# Antibody Fv changes against 4a-hydroxytetrahydrobiopterin dehydratase

The starting design was an antibody Fv that sat across a mostly helical face of its target, 4a-hydroxytetrahydrobiopterin dehydratase from Acidobacteriota. All structures and binding outcomes here were predicted by computer, not measured.

Target sequence: MTWIEKDNALEREIRTPDFLSAFNLVSRLVAPAEALNHHPDVAFGWGYVRIRLTTHDAGGLTDKDRTLAARIDEAIKPFAG

Starting design: VH: DVQLQESGPSLVKPSQTLSLTCSVTGDFIGFILRSWIRKFPGNRLEYMGYVLVIFFPEYNPSLKSRISITRDTSKNQYYLDLNSVTTEDTATYYCANANGSYWGQGTLVTVSA VL: DIVLTQSPATLSVTPGNSVSLSCRASQSVSLFLHWYQQKSHESPRLLIKAASQRESGIPSRFSGSGSGTDFTLSINSVETEDFGMYFCQQLFTDHYTFGGGTKLEIK

Numbering runs sequentially along each chain. Heavy-chain Leu33 lay against target Val30 and Ala31, heavy-chain Glu58 formed a salt bridge with target Arg28, and heavy-chain Asn99 hydrogen-bonded to target Glu34. Light-chain Phe32 nestled among target Ala35, Leu36, Thr67 and Arg71, and light-chain Asp94 paired with that arginine.

Each mutant was built from and compared with the incumbent, the best design so far.

## Heavy-chain S101G

Heavy-chain S101G left predicted binding essentially unchanged and was not kept. Neither serine nor glycine made a lasting target contact from this CDR-H3 position.

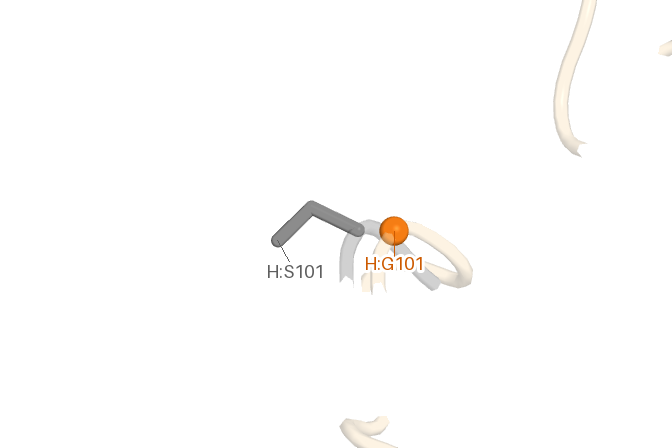
Heavy-chain S101G, with the old side chain gray and the new one orange; target residues, blue in close-ups, are too distant to appear. In every panel, a dashed line is a polar contact in that particular model; only those that persist from model to model count as bonds in the text.

## Light-chain F32I and Y96Q

With light-chain F32I and Y96Q, predicted binding was reduced, and the incumbent stayed. Light-chain Phe32 in CDR-L1 had spanned two target helices, while Tyr96 in CDR-L3 had only grazed target Ala31. The mutant could not be placed reliably, so its contacts offered no explanation.

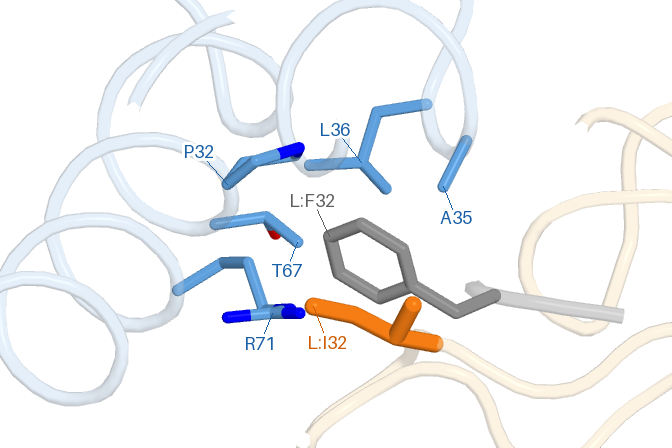
Light-chain F32I beside target Ala35, Leu36, Thr67 and Arg71.

## Heavy-chain L33F and light-chain F32Y

The mutant carrying heavy-chain L33F and light-chain F32Y was expected to be a weaker binder and was dropped. Both changes enlarged side chains already resting on the target, around its Ala31 and Ala35. Crowding was plausible, but no trustworthy pose emerged to confirm it.

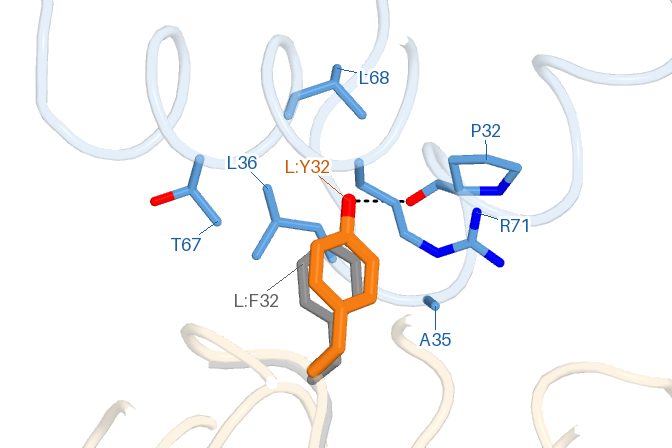
Light-chain F32Y beside target Ala35, Leu36, Thr67 and Arg71.

## Light-chain S30Y and F32L

Light-chain S30Y and F32L improved predicted binding, and this mutant became the incumbent. In CDR-L1, Ser30 had only brushed target Thr67, whereas Tyr30 lay against target Thr67 and Ala70. Light-chain Leu32 kept the partners of the phenylalanine it replaced.

Nearby, light-chain Leu31 shifted from target Leu36 to Asp63 and Thr67, and the backbone of light-chain Leu91 gained a hydrogen bond to target Arg71. Light-chain Lys49 lost contact with target Asn37, and light-chain Gln53 lost its bond to the target Leu36 backbone. Fuller coverage of the helix bearing target Thr67 may have outweighed these losses, though neither change was tested alone.

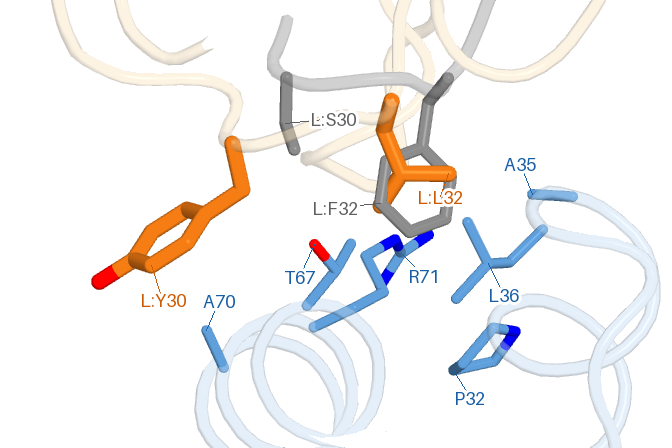
Light-chain S30Y and F32L with target Ala35, Leu36, Thr67, Ala70 and Arg71.

## Heavy-chain N99S

After heavy-chain N99S, predicted binding was about the same, so the incumbent stood. In the incumbent, this CDR-H3 asparagine only skimmed target Glu34, as did serine in the mutant. Light-chain Gln53 regained its bond to the target Leu36 backbone without evident benefit.

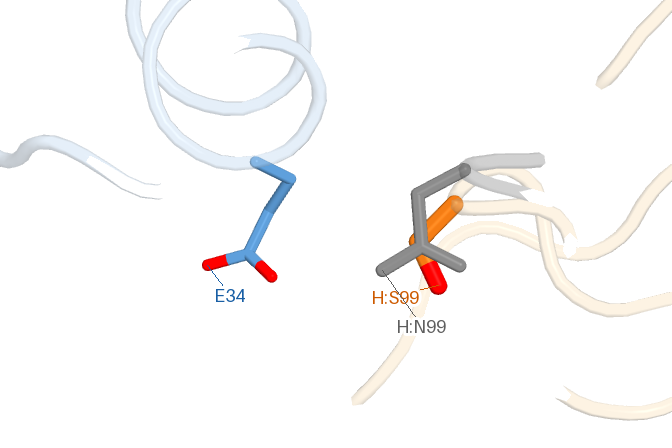
Heavy-chain N99S near target Glu34.

## Light-chain Q53E

Light-chain Q53E was expected to give a stronger binder and was carried forward. The CDR-L2 glutamine had made marginal contact with target Leu36 and Lys64. Glutamate, similar in size but negatively charged, formed a salt bridge with that lysine, which probably explained the gain. Light-chain Tyr96 also acquired a hydrogen bond to target Arg71.

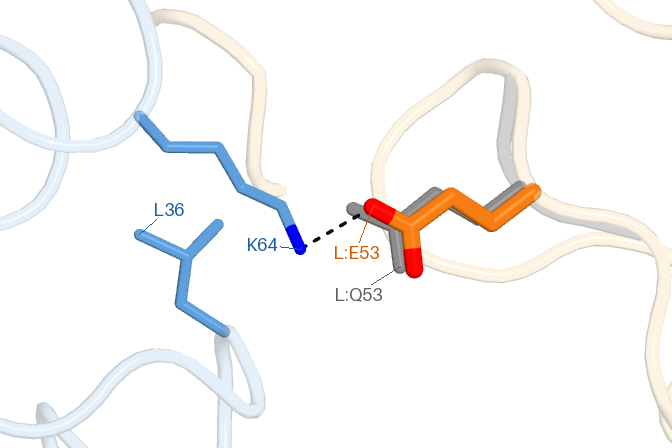
Light-chain Q53E with target Leu36 and Lys64.

## Heavy-chain F55G

Predicted binding improved with heavy-chain F55G, which joined the incumbent. The CDR-H2 phenylalanine had scarcely reached target Ser27, and glycine made no persistent contact. Heavy-chain Leu52 lost contact with target Val30, as did light-chain Thr93 with target Glu74. The contacts did not explain the improvement, though glycine might have let the loop relax.

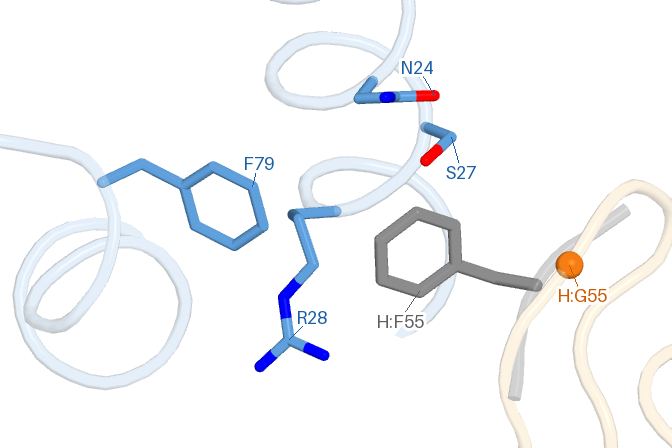
Heavy-chain F55G near target Asn24, Ser27, Arg28 and Phe79.

## Light-chain Y96F

Light-chain Y96F reduced predicted binding and was set aside. Removing the hydroxyl turned a hydrogen bond to target Arg71 into a glancing contact, and light-chain Asp94 lost a salt bridge it had by then formed with target Arg28. The hydroxyl appeared to support a polar network around both arginines.

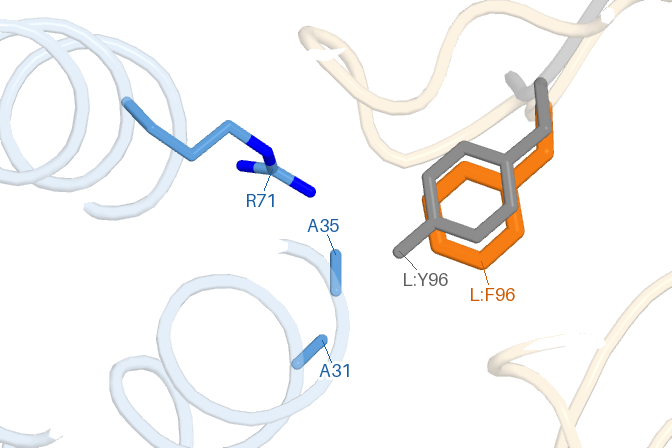
Light-chain Y96F with target Ala31, Ala35 and Arg71.

## Heavy-chain L52I and light-chain D94L

Combining heavy-chain L52I with light-chain D94L reduced predicted binding, and neither was kept. Heavy-chain position 52 grazed target Ser27 with either side chain. In CDR-L3, Asp94 had formed salt bridges with target Arg28 and Arg71, whereas leucine rested on target Ala75. The lost charge was the likelier cause, although it was not isolated.

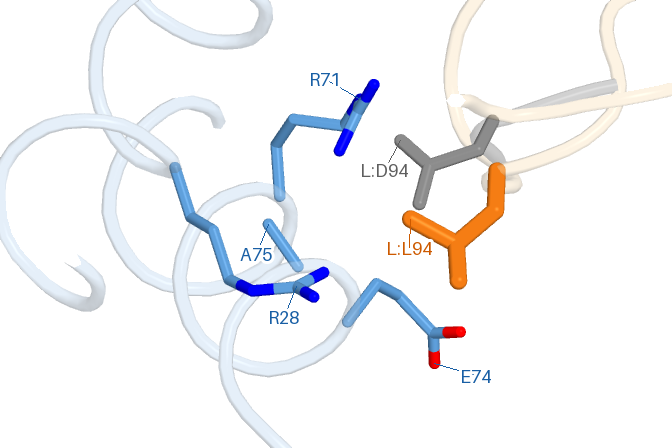
Light-chain D94L among target Arg28, Arg71, Glu74 and Ala75.

## Light-chain Y30D and Y96D

A far weaker binder was expected from light-chain Y30D and Y96D, so the incumbent remained. Light-chain Asp30 still touched target Thr67 but no longer Ala70. Light-chain Asp96 lost the bond to target Arg71, and light-chain Phe92 stopped leaning on that arginine. Despite its complementary charge, aspartate was probably too short to reach the arginine as tyrosine had.

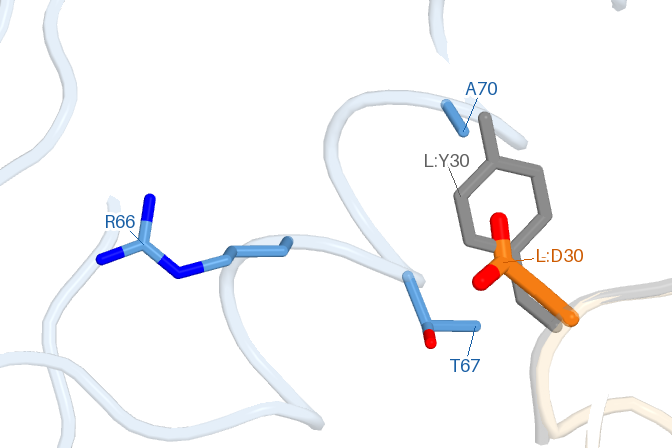
Light-chain Y30D beside target Arg66, Thr67 and Ala70.

## Heavy-chain F31S and light-chain L91A

Heavy-chain F31S with light-chain L91A left predicted binding roughly level and was not adopted. Heavy-chain position 31 had no steady target partner in either form. Light-chain Ala91 gave up the leucine's contact with target Ala35 but kept the backbone hydrogen bond to target Arg71. New contacts from heavy-chain Leu33 and Leu52 to target Glu34 and Val30, respectively, may have compensated.

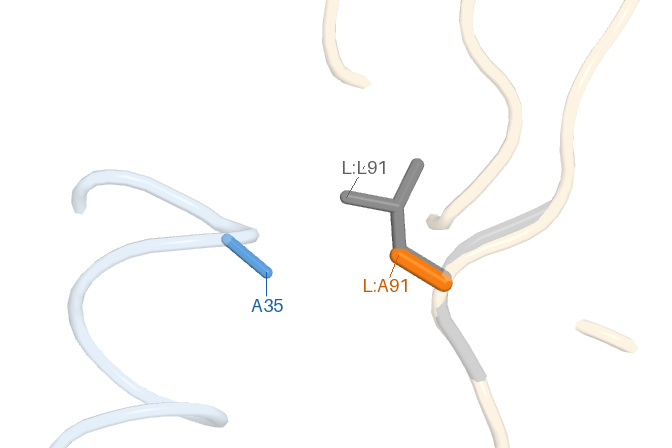
Light-chain L91A next to target Ala35.

## Heavy-chain I29S and I54N

The mutant with heavy-chain I29S and I54N was expected to be a stronger binder and became the incumbent. Position 29 in CDR-H1 made no lasting contact before or after. In CDR-H2, Ile54 had rested on target Phe23 and Ser27; asparagine kept the serine contact and hydrogen-bonded to target Asn24. An amide plausibly suited this polar patch, but the paired changes prevented separate credit.

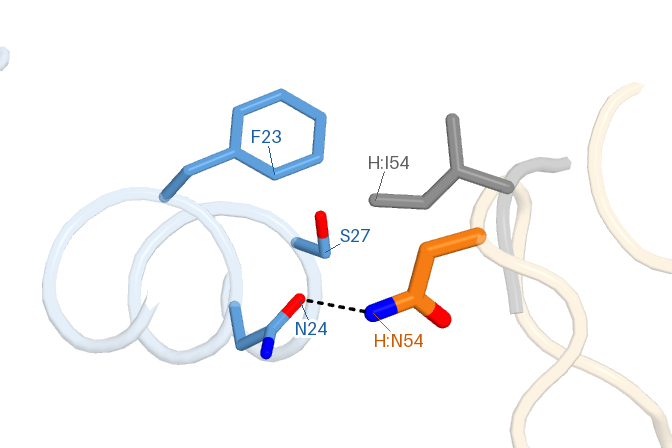
Heavy-chain I54N with target Phe23, Asn24 and Ser27.

## Light-chain L32Q and F92L

Light-chain L32Q and F92L sharply reduced predicted binding and were discarded. Light-chain Leu32 had occupied the patch around target Ala35 and Leu36, while Phe92 in CDR-L3 had covered target Ala70, Arg71 and Glu74. The mutant's placement was too uncertain to interpret, leaving lost nonpolar packing as only a possible cause.

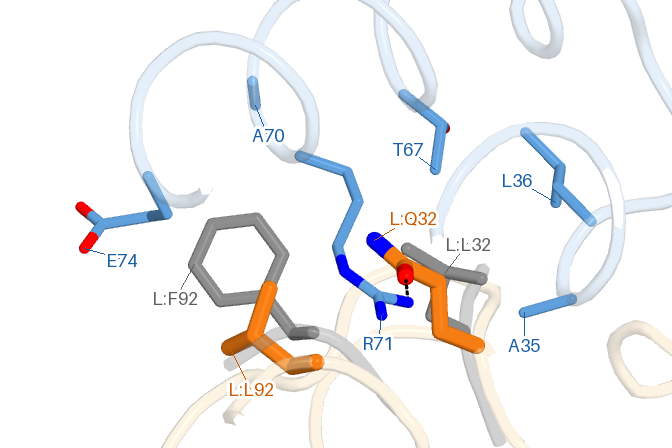
Light-chain L32Q and F92L with target Ala35, Leu36, Thr67, Ala70, Arg71 and Glu74.

## Heavy-chain L33A

Predicted binding was reduced by heavy-chain L33A, and leucine was retained. From CDR-H1 it had reached target Val30 and Ala31, whereas alanine held no steady contact. Heavy-chain Asn54 also lost its bond to target Asn24. A methyl group seemed too small to cover this hydrophobic patch.

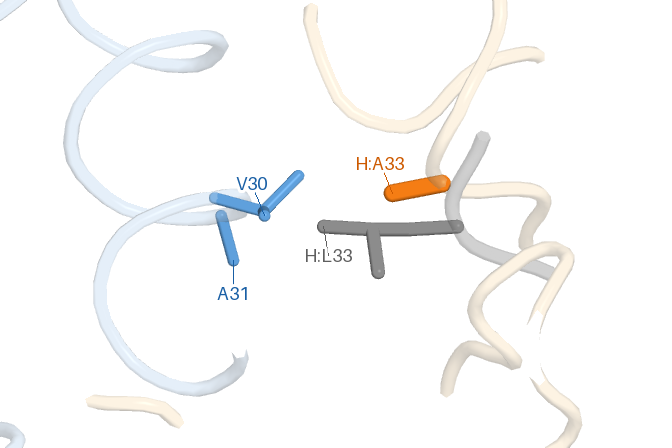
Heavy-chain L33A opposite target Val30 and Ala31.

## Heavy-chain F56Y and light-chain F92D

Heavy-chain F56Y plus light-chain F92D was expected to make a much weaker binder, and the incumbent held. Heavy-chain Phe56 had only brushed target Asn24, while light-chain Phe92 had lain along a target helix. No dependable pose was obtained. Replacing that ring with a negative charge near target Glu74 was a plausible but unconfirmed cause.

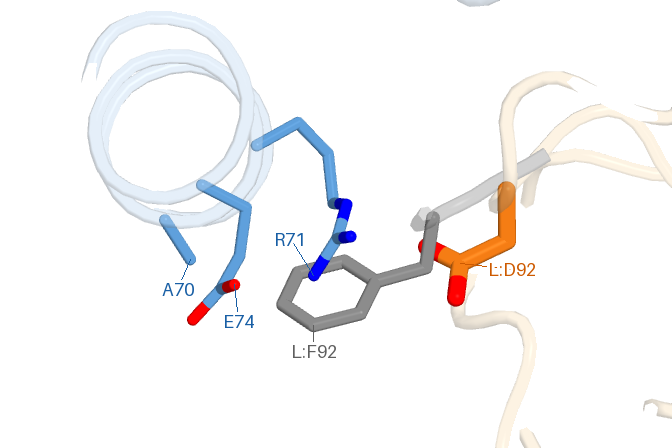
Light-chain F92D beside target Ala70, Arg71 and Glu74.

## Light-chain L32V and F92Y

With light-chain L32V and F92Y, predicted binding was greatly reduced, and both were rejected. Light-chain Val32 retained target Leu36 and Arg71 but lost Ala35 and Thr67. Light-chain Tyr92 kept the phenylalanine's contacts and added a hydrogen bond to target Glu74.

Elsewhere, heavy-chain Leu52 gained contact with target Val30, but heavy-chain Asn54 lost its bond to target Asn24 and light-chain Leu31 left target Lys64. Valine's shorter reach was the more visible defect, though a cost from tyrosine could not be excluded.

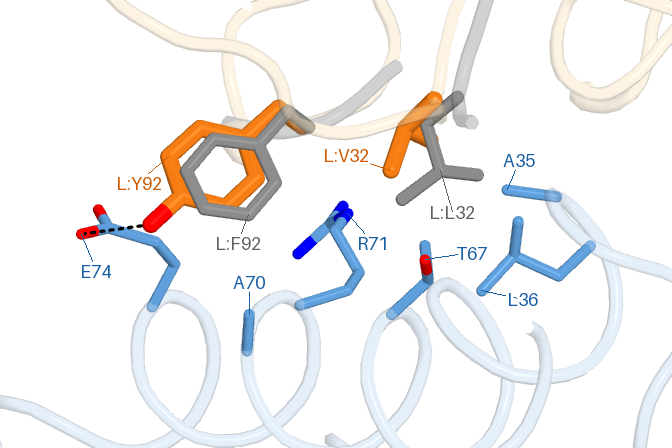
Light-chain L32V and F92Y with target Ala35, Leu36, Thr67, Ala70, Arg71 and Glu74.

## The resulting design and the target's preferences

The best design carried heavy-chain I29S, I54N and F55G with light-chain S30Y, F32L and Q53E. It was expected to be a far stronger binder than the starting design, and its interface was modelled with confidence.

Final design: VH: DVQLQESGPSLVKPSQTLSLTCSVTGDFSGFILRSWIRKFPGNRLEYMGYVLVNGFPEYNPSLKSRISITRDTSKNQYYLDLNSVTTEDTATYYCANANGSYWGQGTLVTVSA VL: DIVLTQSPATLSVTPGNSVSLSCRASQSVYLLLHWYQQKSHESPRLLIKAASERESGIPSRFSGSGSGTDFTLSINSVETEDFGMYFCQQLFTDHYTFGGGTKLEIK

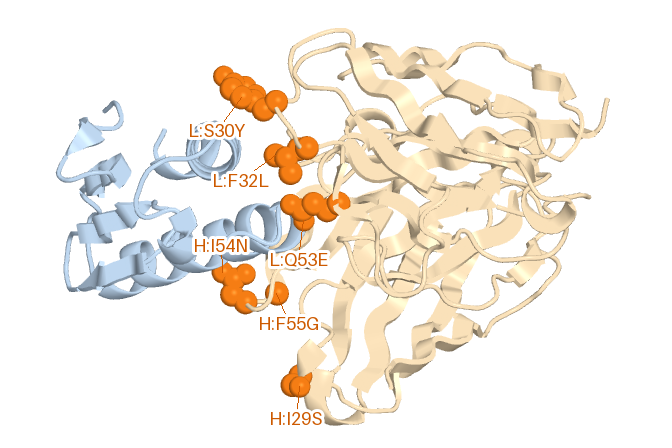
The final complex, with the target pale blue, the binder pale orange and side chains that differ from the start as orange spheres.

The predictions favored nonpolar coverage of the helices: heavy-chain Leu33 on target Val30 and Ala31, light-chain Leu32 among target Ala35, Leu36, Thr67 and Arg71, and the rings of light-chain Tyr30 and Phe92 around target Ala70. The evidence for these light-chain positions came only from paired changes.

They also favored well-placed polar partners. Light-chain Glu53 met target Lys64, light-chain Asp94 bridged target Arg28 and Arg71, and light-chain Tyr96 offered the latter a hydroxyl. Heavy-chain Asn54 bonded to target Asn24, while heavy-chain Glu58, never varied, paired with target Arg28. At heavy-chain position 55, glycine was preferred to phenylalanine.

The predictions argued against trimming heavy-chain Leu33 to alanine or removing the light-chain Tyr96 hydroxyl. Less directly, they disfavored losing the charge of light-chain Asp94, replacing light-chain Phe92, or placing β-branched or more polar side chains at light-chain position 32.